Substitutions in an antibody Fv directed against an ATP-cone domain

The target is an ATP-cone domain-containing protein from Clostridiaceae.

Target sequence: MKIIKKDGRIQDLEVEKIKNSIWGASKDSNTIINESDLKILTNRVIKIVTEIRGRDGITSSYEVQAIIIESLYKDGFKRIANAYLRY

Starting Fv, numbered sequentially along each chain: VH: QVQLVQSGGGLVQPGGSLRVSCAASGFTLSGYYMDWVRQAPGKGFEWVGRSFQSRLYSTTEYAASVRGRFTISRHTSEDLLYLELNTVKTEDTAVYFCAREFLELDSSGNPLDLFEIWGQGTMVTVSS VL: DIQMTQSPSSVSASVGDRVIITCRASQGISSYLAWYQQKPGRAPRLLIYDASTLYSGVPSRFSGRGSGTEFTLTINSLQPEDFATYYCQQFYSLPWTFGGGTKVEIK

Predicted complex (target, then binder):
């Protein structure tokens, strides 16, 4: 899976980068997210993106961001989702 | 405690209709891929269909044997998954299971599309 | 559709025995295979995913191996609670398909 970054660069989609961005938003919102919930959210984002684009497809940072935000709201992490929106 | 609790089912005549229900307990149904799988008496398993629903993306897939006759739907506010069996045939007689798909990745970051949590099963008998 | 063939269809064994169950795919499925255990009147339970990885809470006497088209489930030192029917399932492509099952019975 490839991802188009906001600056137009194309990179491999890295699961760890998605995990770290959610973790960063957790810290910015002063909301504790446990490792189990972080893993579930991260894996859900990957599963959804893979279903939409296919294993060898291309996604974008904007598409991934939208999926992350929706997943955070659905799991009850409203404060983290709001912090994520500011980036 | 994570579980799937099924209800509905029973006896139905050929050509009739029936609904089977699946309730999520200990987790939110939204954000999970959910499947229906059936097992005819004394037989193996047959995949029936798959659904996912969110605000950004939704999908429903059906096995060829049931496409156009069965419908998978969700009651989002009550964490309920439904299977509506329409125009049923005697070949549809089976125990129907709902299942929640696994949320794990392989070492290459690819999703593992298999069934982690199963409901207890609901018997549907199609007989005149 | 990917056809999954299991063998044997049944096996009679004693507590402490080693049991080997085979699953064959009609085409290459990489490692995208799961193993389930089902007891009569019960739902299946996940044992092994990705061909060889034990699911959480599954005893280490269960092991899986294989890739491509040939896969095995091994039960080392069979226990009384292991008498059940075992199914493989491919999750390489839709429709998901299952093996016909292997019933492990007490000798």
């Amino acid at each position: 899976m490839k991802i188009i970054k906001k600056d137009g660069r194309i990179q491999d989609l890295e699961v760890e980068k998605i995990k770290n961005s959610i973790w960063g938003a957790s810290k910015d919102s002063n909301t504790i997210i446990n490792e189990s919930d972080l893993k579930i959210l991260t894996n859900r984002v990957i599963k959804i993106v893979t279903e939409i684009r296919g294993r060898d497809g291309i996604t974008s940072s904007y598409e991934v961001q939208a999926i992350i935000i929706e997943s955070l709201y659905k799991d009850g992490f409203k404060r983290i989702a709001n912090a994520y929106l500011r980036y | 405690q994570v579980q799937l609790v099924q209800s509905g089912g029973g006896l139905v005549q050929p050509g009739g209709s029936l609904r089977v229900s699946c309730a999520a307990s200990g987790f939110t149904l939204s954000g999970y891929y959910m499947d229906w799988v059936r097992q005819a008496p004394g037989k193996g398993f047959e995949w029936v269909g798959r659904s996912f629903q969110s605000r950004l993306y939704s999908t429903t897939e059906y096995a060829a044997s049931v496409r156009g006759r069965f419908t998978i739907s969700r009651h989002t506010s009550e964490d309920l998954l439904y299977l509506e069996l329409n125009t049923v045939k005697t070949e549809d007689t089976a125990v129907y299971f709902c299942a929640r798909e696994f949320l794990e990745l392989d070492s290459s970051g690819n999703p593992l599309d298999l069934f982690e949590i199963w409901g207890q099963g609901t018997m549907v008998t199609v007989s005149s | 559709d990917i056809q999954m063939t299991q063998s044997p269809s049944s096996v009679s064994a004693s507590v402490g025995d080693r049991v080997i169950i085979t699953c064959r795919a009609s085409q290459g499925i990489s490692s995208y295979l799961a193993w389930y255990q089902q007891k009569p009147g019960r739902a299946p339970r996940l044992l092994i995913y990705d061909a060889s990885t034990l699911y959480s809470g599954v005893p280490s006497r269960f092991s899986g191996r294989g890739s491509g088209t040939e896969f095995t489930l091994t039960i080392n030192s069979l226990q009384p609670e292991d008498f059940a029917t075992y199914y493989c399932q491919q999750f390489y492509s839709l429709p998901w398909t299952f093996g016909g099952g292997t019933k492990v019975e007490i000798k």

All structures and binding changes described here are computational predictions, not laboratory measurements.

The first variant is heavy-chain Q53D+S58G, and the predicted verdict is a large gain over the starting design. Neither original CDR-H2 residue holds a steady contact. D53 now forms a backbone hydrogen bond with target K74, while G58 stays free. Heavy-chain S30 also bonds to K74 and Y57 reaches target I67, although L56 leaves target A66 and E70. The loop appears to resettle, perhaps helped by flexible glycine and an acid near the lysine. This variant becomes the parent.

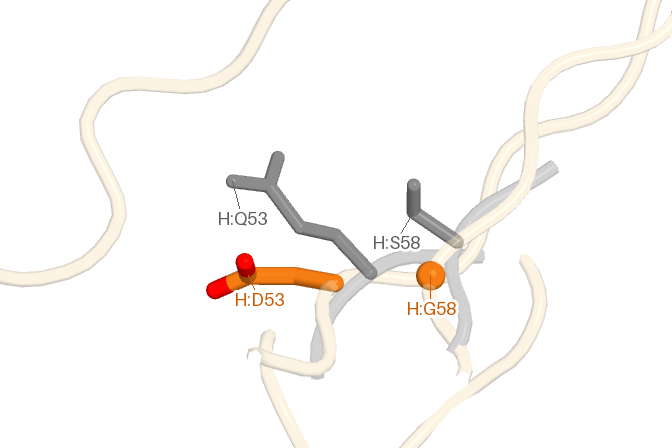
Heavy-chain Q53D+S58G, with old side chains gray and new ones orange; target residues, blue in other close-ups, are too distant to be drawn. Each close-up shows one of several predicted models, with close polar atoms joined by dashes; the text counts only contacts that most of the models share.

Heavy-chain N110T with light-chain F91Y should bind more tightly than the parent. In CDR-H3, T110 rests against target R55, which asparagine only grazed, possibly because its methyl group suits the arginine's aliphatic stem. Light-chain position 91 remains marginal to R55. Heavy-chain L103 and E104 gain contacts with target N43, and L112 gains a backbone hydrogen bond to target K47. Both substitutions are carried forward.

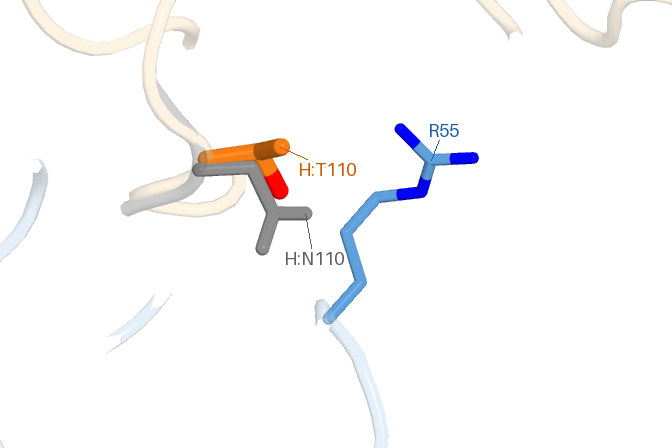
Heavy-chain N110T beside target R55.

In a word, the prediction for heavy-chain F102Q+L112D with light-chain Y32D is worse, and by a wide margin. Light-chain D32 replaces the tyrosine's packing on target R55 with a salt bridge. Heavy-chain position 102 stays peripheral, D112 loses the backbone bond to target K47, and the newly gained contacts with target N43 disappear. The added charge pair apparently cannot compensate for a disturbed CDR-H3, and the parent stands.

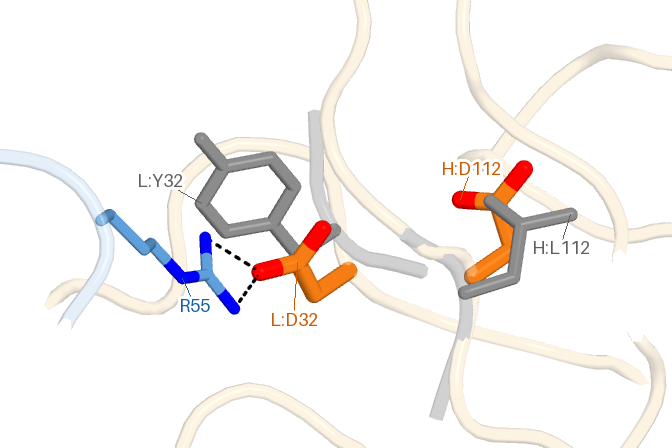
Light-chain Y32D and heavy-chain L112D, with target R55.

With heavy-chain G31W+Y57F and light-chain Y92Q, modelled binding moves upward. In CDR-H1, W31 keeps glycine's backbone bond to target R44, lies against target D37, I40 and D75, and hydrogen-bonds to D75. In CDR-H2, F57 retains target I48, I52 and I67 and adds A66 and E70; shedding the hydroxyl plausibly suits this largely apolar helical surface. Light-chain Q92 preserves a backbone bond to target R55, which gains a salt bridge from heavy-chain D113. Credit cannot be divided among the substitutions, and all three pass into the new parent.

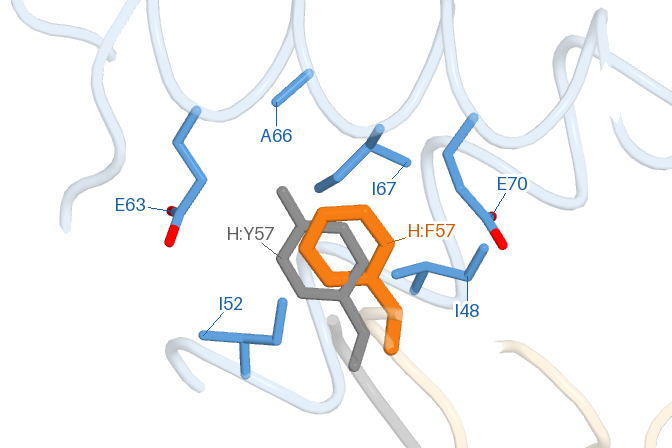
Heavy-chain Y57F among target I48, I52, A66, I67 and E70.

For heavy-chain W31N+F57K with light-chain Q92Y, the computed verdict is a large loss. N31 contacts only target R44, giving up the surface that tryptophan covered. K57 forms a salt bridge with target E51 but abandons most of the apolar patch, as might be expected of a charged side chain. Light-chain Y92 adds packing against target R55, while heavy-chain D113 loses its bridge there. The missing aromatic surfaces are the likeliest cost, and the parent is retained.

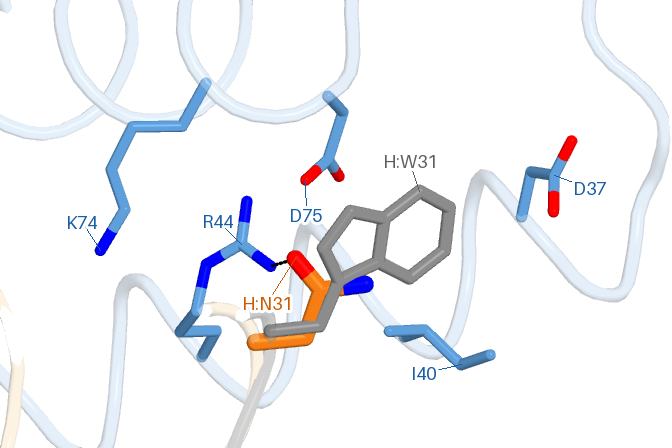
Heavy-chain W31N with target D37, I40, R44, K74 and D75.

The heavy-chain F57Y+P111F variant should bind far less tightly than the parent. Y57 keeps most of phenylalanine's contacts, losing only target A66. In CDR-H3, F111 stays on target K47 but trades I46 and T50 for N43, and heavy-chain L112 loses its backbone bond to K47. Since earlier parents accommodated tyrosine at 57, suspicion falls more on removing the proline, whose compact ring may both fit the helix and shape the loop.

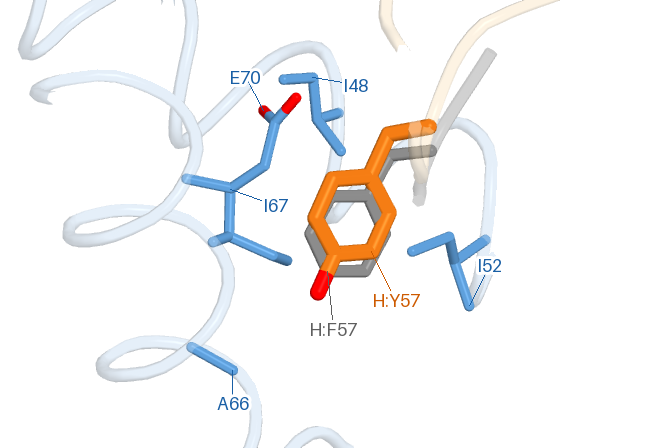
Heavy-chain F57Y with target I48, I52, A66, I67 and E70.

Heavy-chain W31L+G109P is best summed up as much worse in prediction. In the parent, W31 spans target D37, I40 and D75, while G109 in CDR-H3 only brushes target V15 and I46. The variant cannot be placed reliably on the target, so its contacts offer no explanation. Leucine lacks the indole's hydrogen-bond donor and proline restricts the backbone; either could matter.

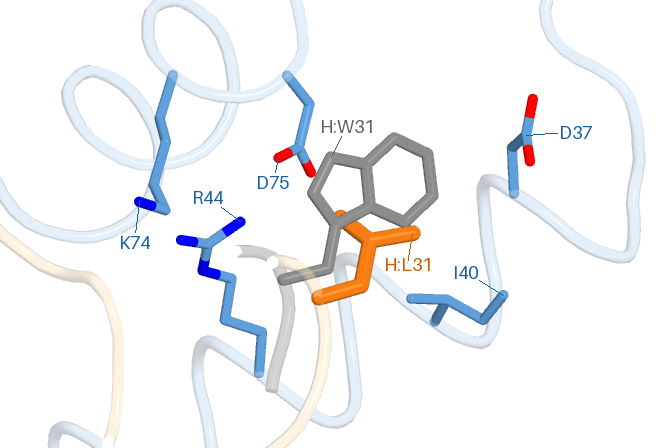
The heavy-chain W31L site with target D37, I40, R44, K74 and D75.

According to the model, binding falls sharply after heavy-chain L56F+P111N. F56 adds target A66 to leucine's contact with E70. N111 keeps target K47 and T50 and forms hydrogen bonds with T50 and R55, but no longer covers I46. The added contacts make the size of the loss hard to explain, although both replacements of P111 forfeit I46 and the proline's rigidity.

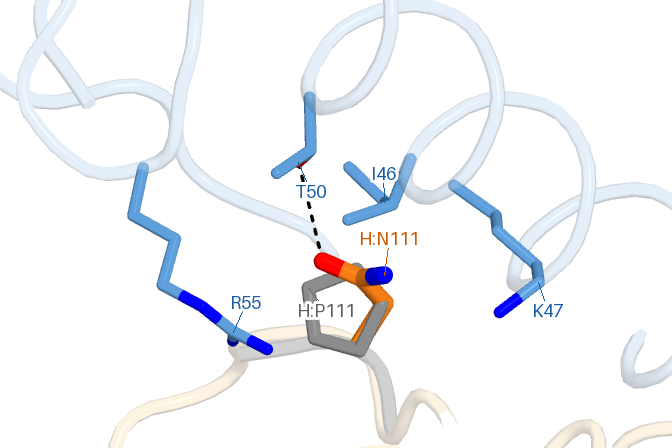
Heavy-chain P111N with target I46, K47, T50 and R55.

Heavy-chain Y32M+L103H returns a verdict of large predicted loss. The slight contact of Y32 with target I40 vanishes. In CDR-H3, H103 keeps the backbone bond to target N43 but loses leucine's packing against I40, N43 and R44. Heavy-chain W31 shifts from target D37 and I40 toward R44, I48 and E70, and heavy-chain S30 releases target K74. The substituted residues may therefore help to position CDR-H1.

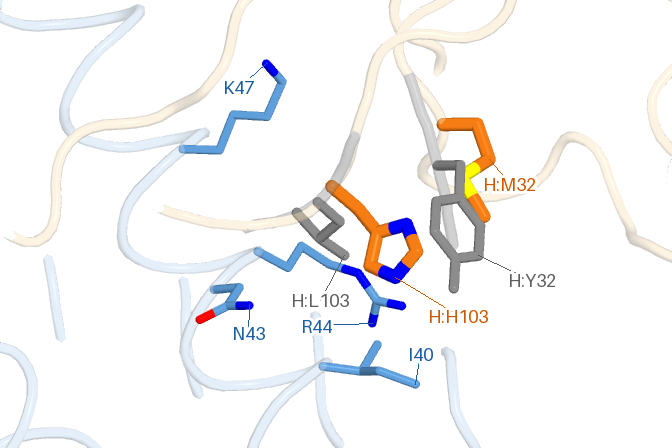
Heavy-chain Y32M+L103H with target I40, N43, R44 and K47.

Heavy-chain Y33F+E101V with light-chain Y91F is expected to bind less tightly than the parent. F33 retains target K47 and E51 and adds I48, and light-chain F91 keeps the backbone bond to target R55. V101, however, cannot reproduce the glutamate's salt bridge with K47, and heavy-chain L112 also loses its bond to that lysine. Weaker coordination of K47 is the simplest reading.

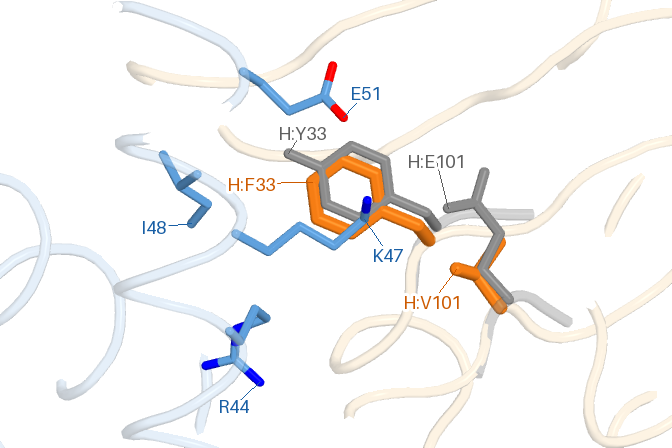
Heavy-chain Y33F+E101V with target R44, K47, I48 and E51.

For heavy-chain G109S+D113E, the word that fits the prediction is neutral. S109 remains as marginal to target V15 and I46 as glycine was. E113 keeps the salt bridge to target K47, still close to the like-charged E51, but loses the bridge to R55. That bridge thus seems dispensable while an acid continues to face K47. The parent is unchanged.

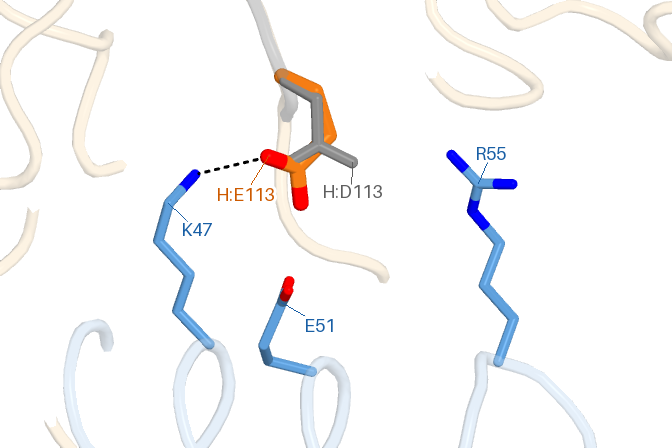
Heavy-chain D113E with target K47, E51 and R55.

Computed binding moves steeply downward with heavy-chain S54Y+L56F+F57R. Y54 exchanges serine's hydrogen bond to target E70 for packing against I48, I67 and E70, while F56 has no lasting contact. R57 leaves the apolar patch to pair with target E51, much as lysine did. Neither that salt bridge nor a ring supplied from position 54 appears to replace the phenylalanine.

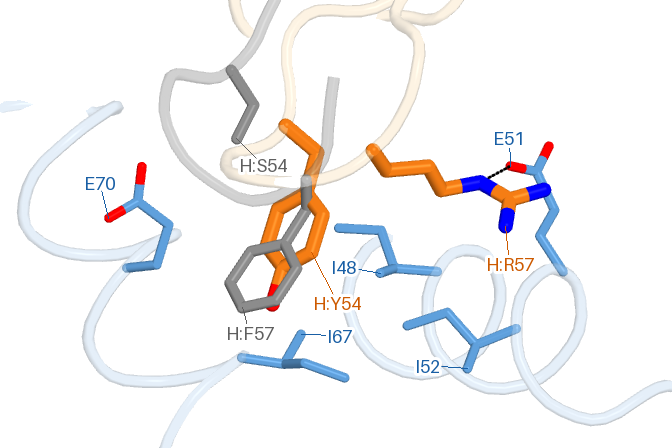
Heavy-chain S54Y+F57R with target I48, E51, I52, I67 and E70, the parent overlaid on the new pose.

The modelled verdict on heavy-chain W31H+F52V is a loss. H31 retains target I40 and the backbone bond to R44 but no longer reaches D37 or D75. In CDR-H2, V52 gives up target R44 and I48 and merely skims E51. Heavy-chain R50, D53 and F57 also lose contacts with target E51, K74 and I48, respectively. The smaller side chains probably leave this surface underfilled.

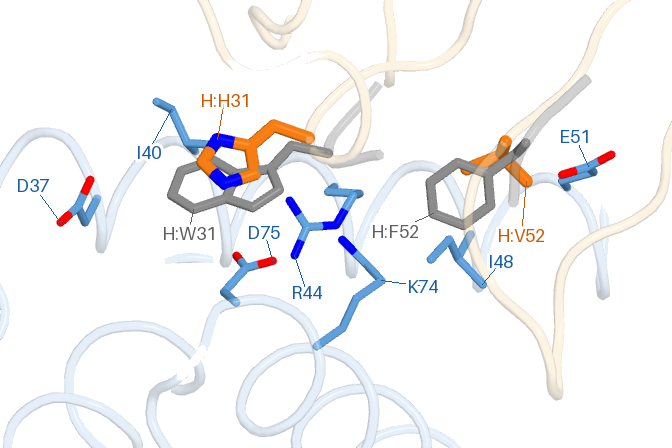
Heavy-chain W31H+F52V with target D37, I40, R44, I48, E51 and D75.

The heavy-chain W31G+S54F+L103F variant should bind much more weakly than the parent. G31 keeps only the backbone bond to target R44. F54 spreads over target I48, I67, E70, S71 and K74 at the expense of serine's hydrogen bond, and F103 shifts its packing from target I40 and N43 toward K47. Heavy-chain S30, F52 and L56 also lose contacts. Bulk added at these positions seems a poor exchange for the tryptophan and may displace neighbouring residues.

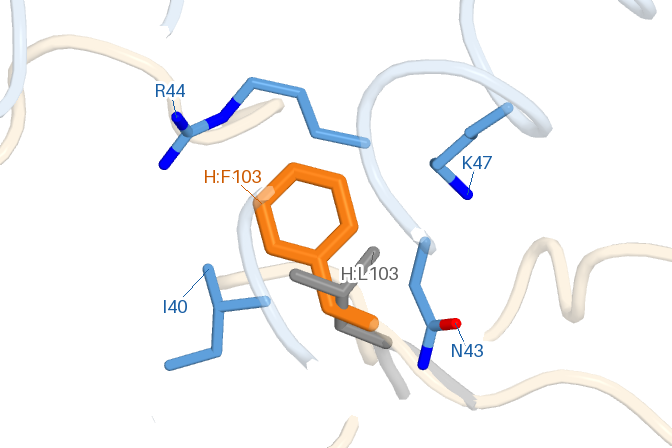
Heavy-chain L103F with target I40, N43, R44 and K47.

Put briefly, heavy-chain Y32W+L56R is predicted to be worse. R56 makes a backbone hydrogen bond with target E70 in place of leucine's packing, with no salt bridge despite the opposite charges. W32 loses the light touch on target I40, and heavy-chain W31 gives up D37, I40 and its bond to D75 while bonding to the backbone of target K74. As with methionine, replacing Y32 coincides with a shifted W31, suggesting a supporting role for the tyrosine.

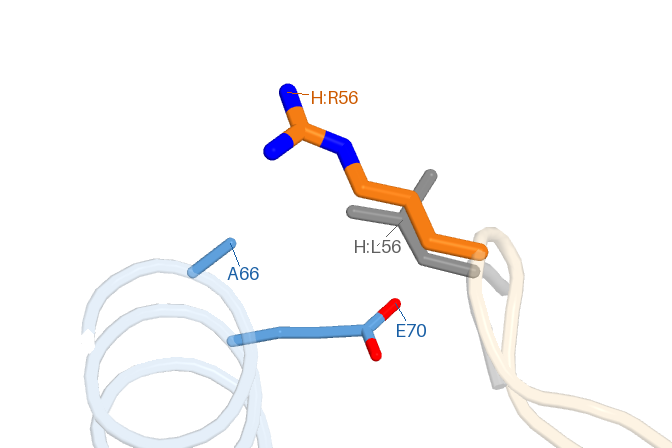
Heavy-chain L56R with target A66 and E70.

In the model, heavy-chain D53Q+L105F sends binding far below that of the parent. D53 had bonded to target K74, and L105 in CDR-H3 had nestled against target V15, N43 and I46. No trustworthy arrangement of the complex emerges, so the cause is uncertain. The starting design does dock with Q53, which hints that phenylalanine is too bulky at 105, although the reversion may contribute.

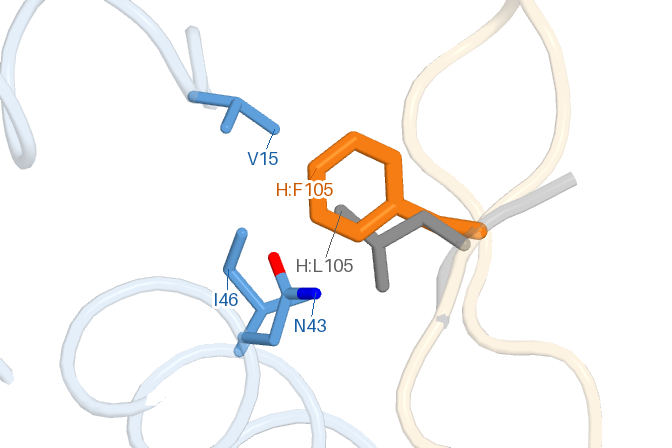
The heavy-chain L105F site with target V15, N43 and I46.

For heavy-chain L103A+L112F with light-chain Y32I, the predicted verdict is a loss. A103 and F112 preserve the backbone bonds to target N43 and K47, but alanine is too short to reproduce leucine's packing on I40, N43 and R44. Light-chain I32 no longer engages target R55, and heavy-chain W31 moves off target I40 and touches F77. Lost side-chain packing is the probable cause, and the parent stands.

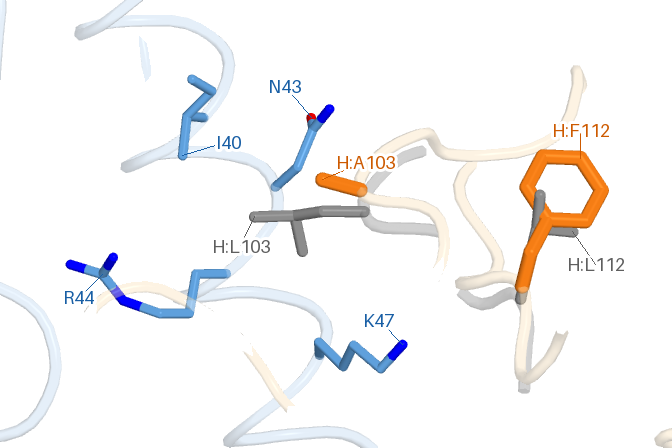
Heavy-chain L103A+L112F with target I40, N43, R44 and K47.

The best design overall therefore combines heavy-chain G31W+Q53D+Y57F+S58G+N110T with light-chain F91Y+Y92Q. Its interface is confidently modelled, and it is predicted to bind far better than the starting Fv.

Final sequence: VH: QVQLVQSGGGLVQPGGSLRVSCAASGFTLSWYYMDWVRQAPGKGFEWVGRSFDSRLFGTTEYAASVRGRFTISRHTSEDLLYLELNTVKTEDTAVYFCAREFLELDSSGTPLDLFEIWGQGTMVTVSS VL: DIQMTQSPSSVSASVGDRVIITCRASQGISSYLAWYQQKPGRAPRLLIYDASTLYSGVPSRFSGRGSGTEFTLTINSLQPEDFATYYCQQYQSLPWTFGGGTKVEIK

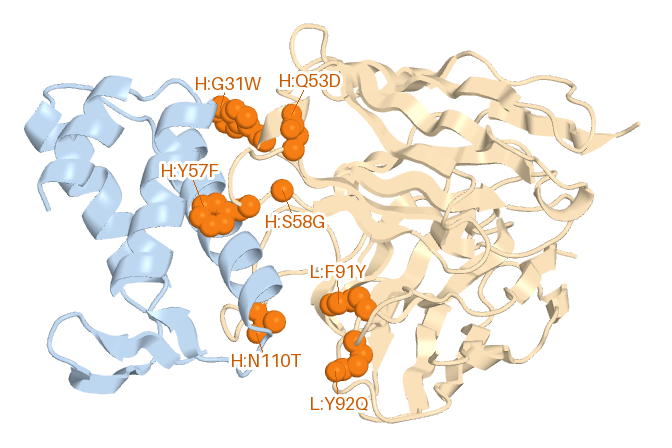
The final complex, with the target pale blue, the Fv pale orange and side chains differing from the start shown as orange spheres.

Because substitutions were made in groups, preferences at single positions remain inferences. The predictions favor a heavy chain that covers the target's helices with closely fitted side chains: tryptophan at 31 over target D37, I40 and D75, phenylalanine at 52 against R44 and I48, and phenylalanine at 57 on the patch around I48, I52 and I67. In CDR-H3 they favor leucines at 103 and 105 on either side of target N43, and proline at 111 against I46 and T50.

Around this packing, the favored polar contacts are acids at heavy-chain 101 and 113 facing target K47, with aspartate or glutamate tolerated at 113, serine at 54 bonding to target E70, and backbone bonds from S30 and D53 to target K74. Target R55 is accommodated by heavy-chain T110 and light-chain Y32, with backbone bonds from light-chain 91 and 92.

The predictions argue against shrinking heavy-chain W31, placing a positive charge at 57 or a ring at 54, and replacing heavy-chain Y32, L103 or P111. On this target, variants that gain a salt bridge while surrendering aromatic packing are consistently predicted to bind less well.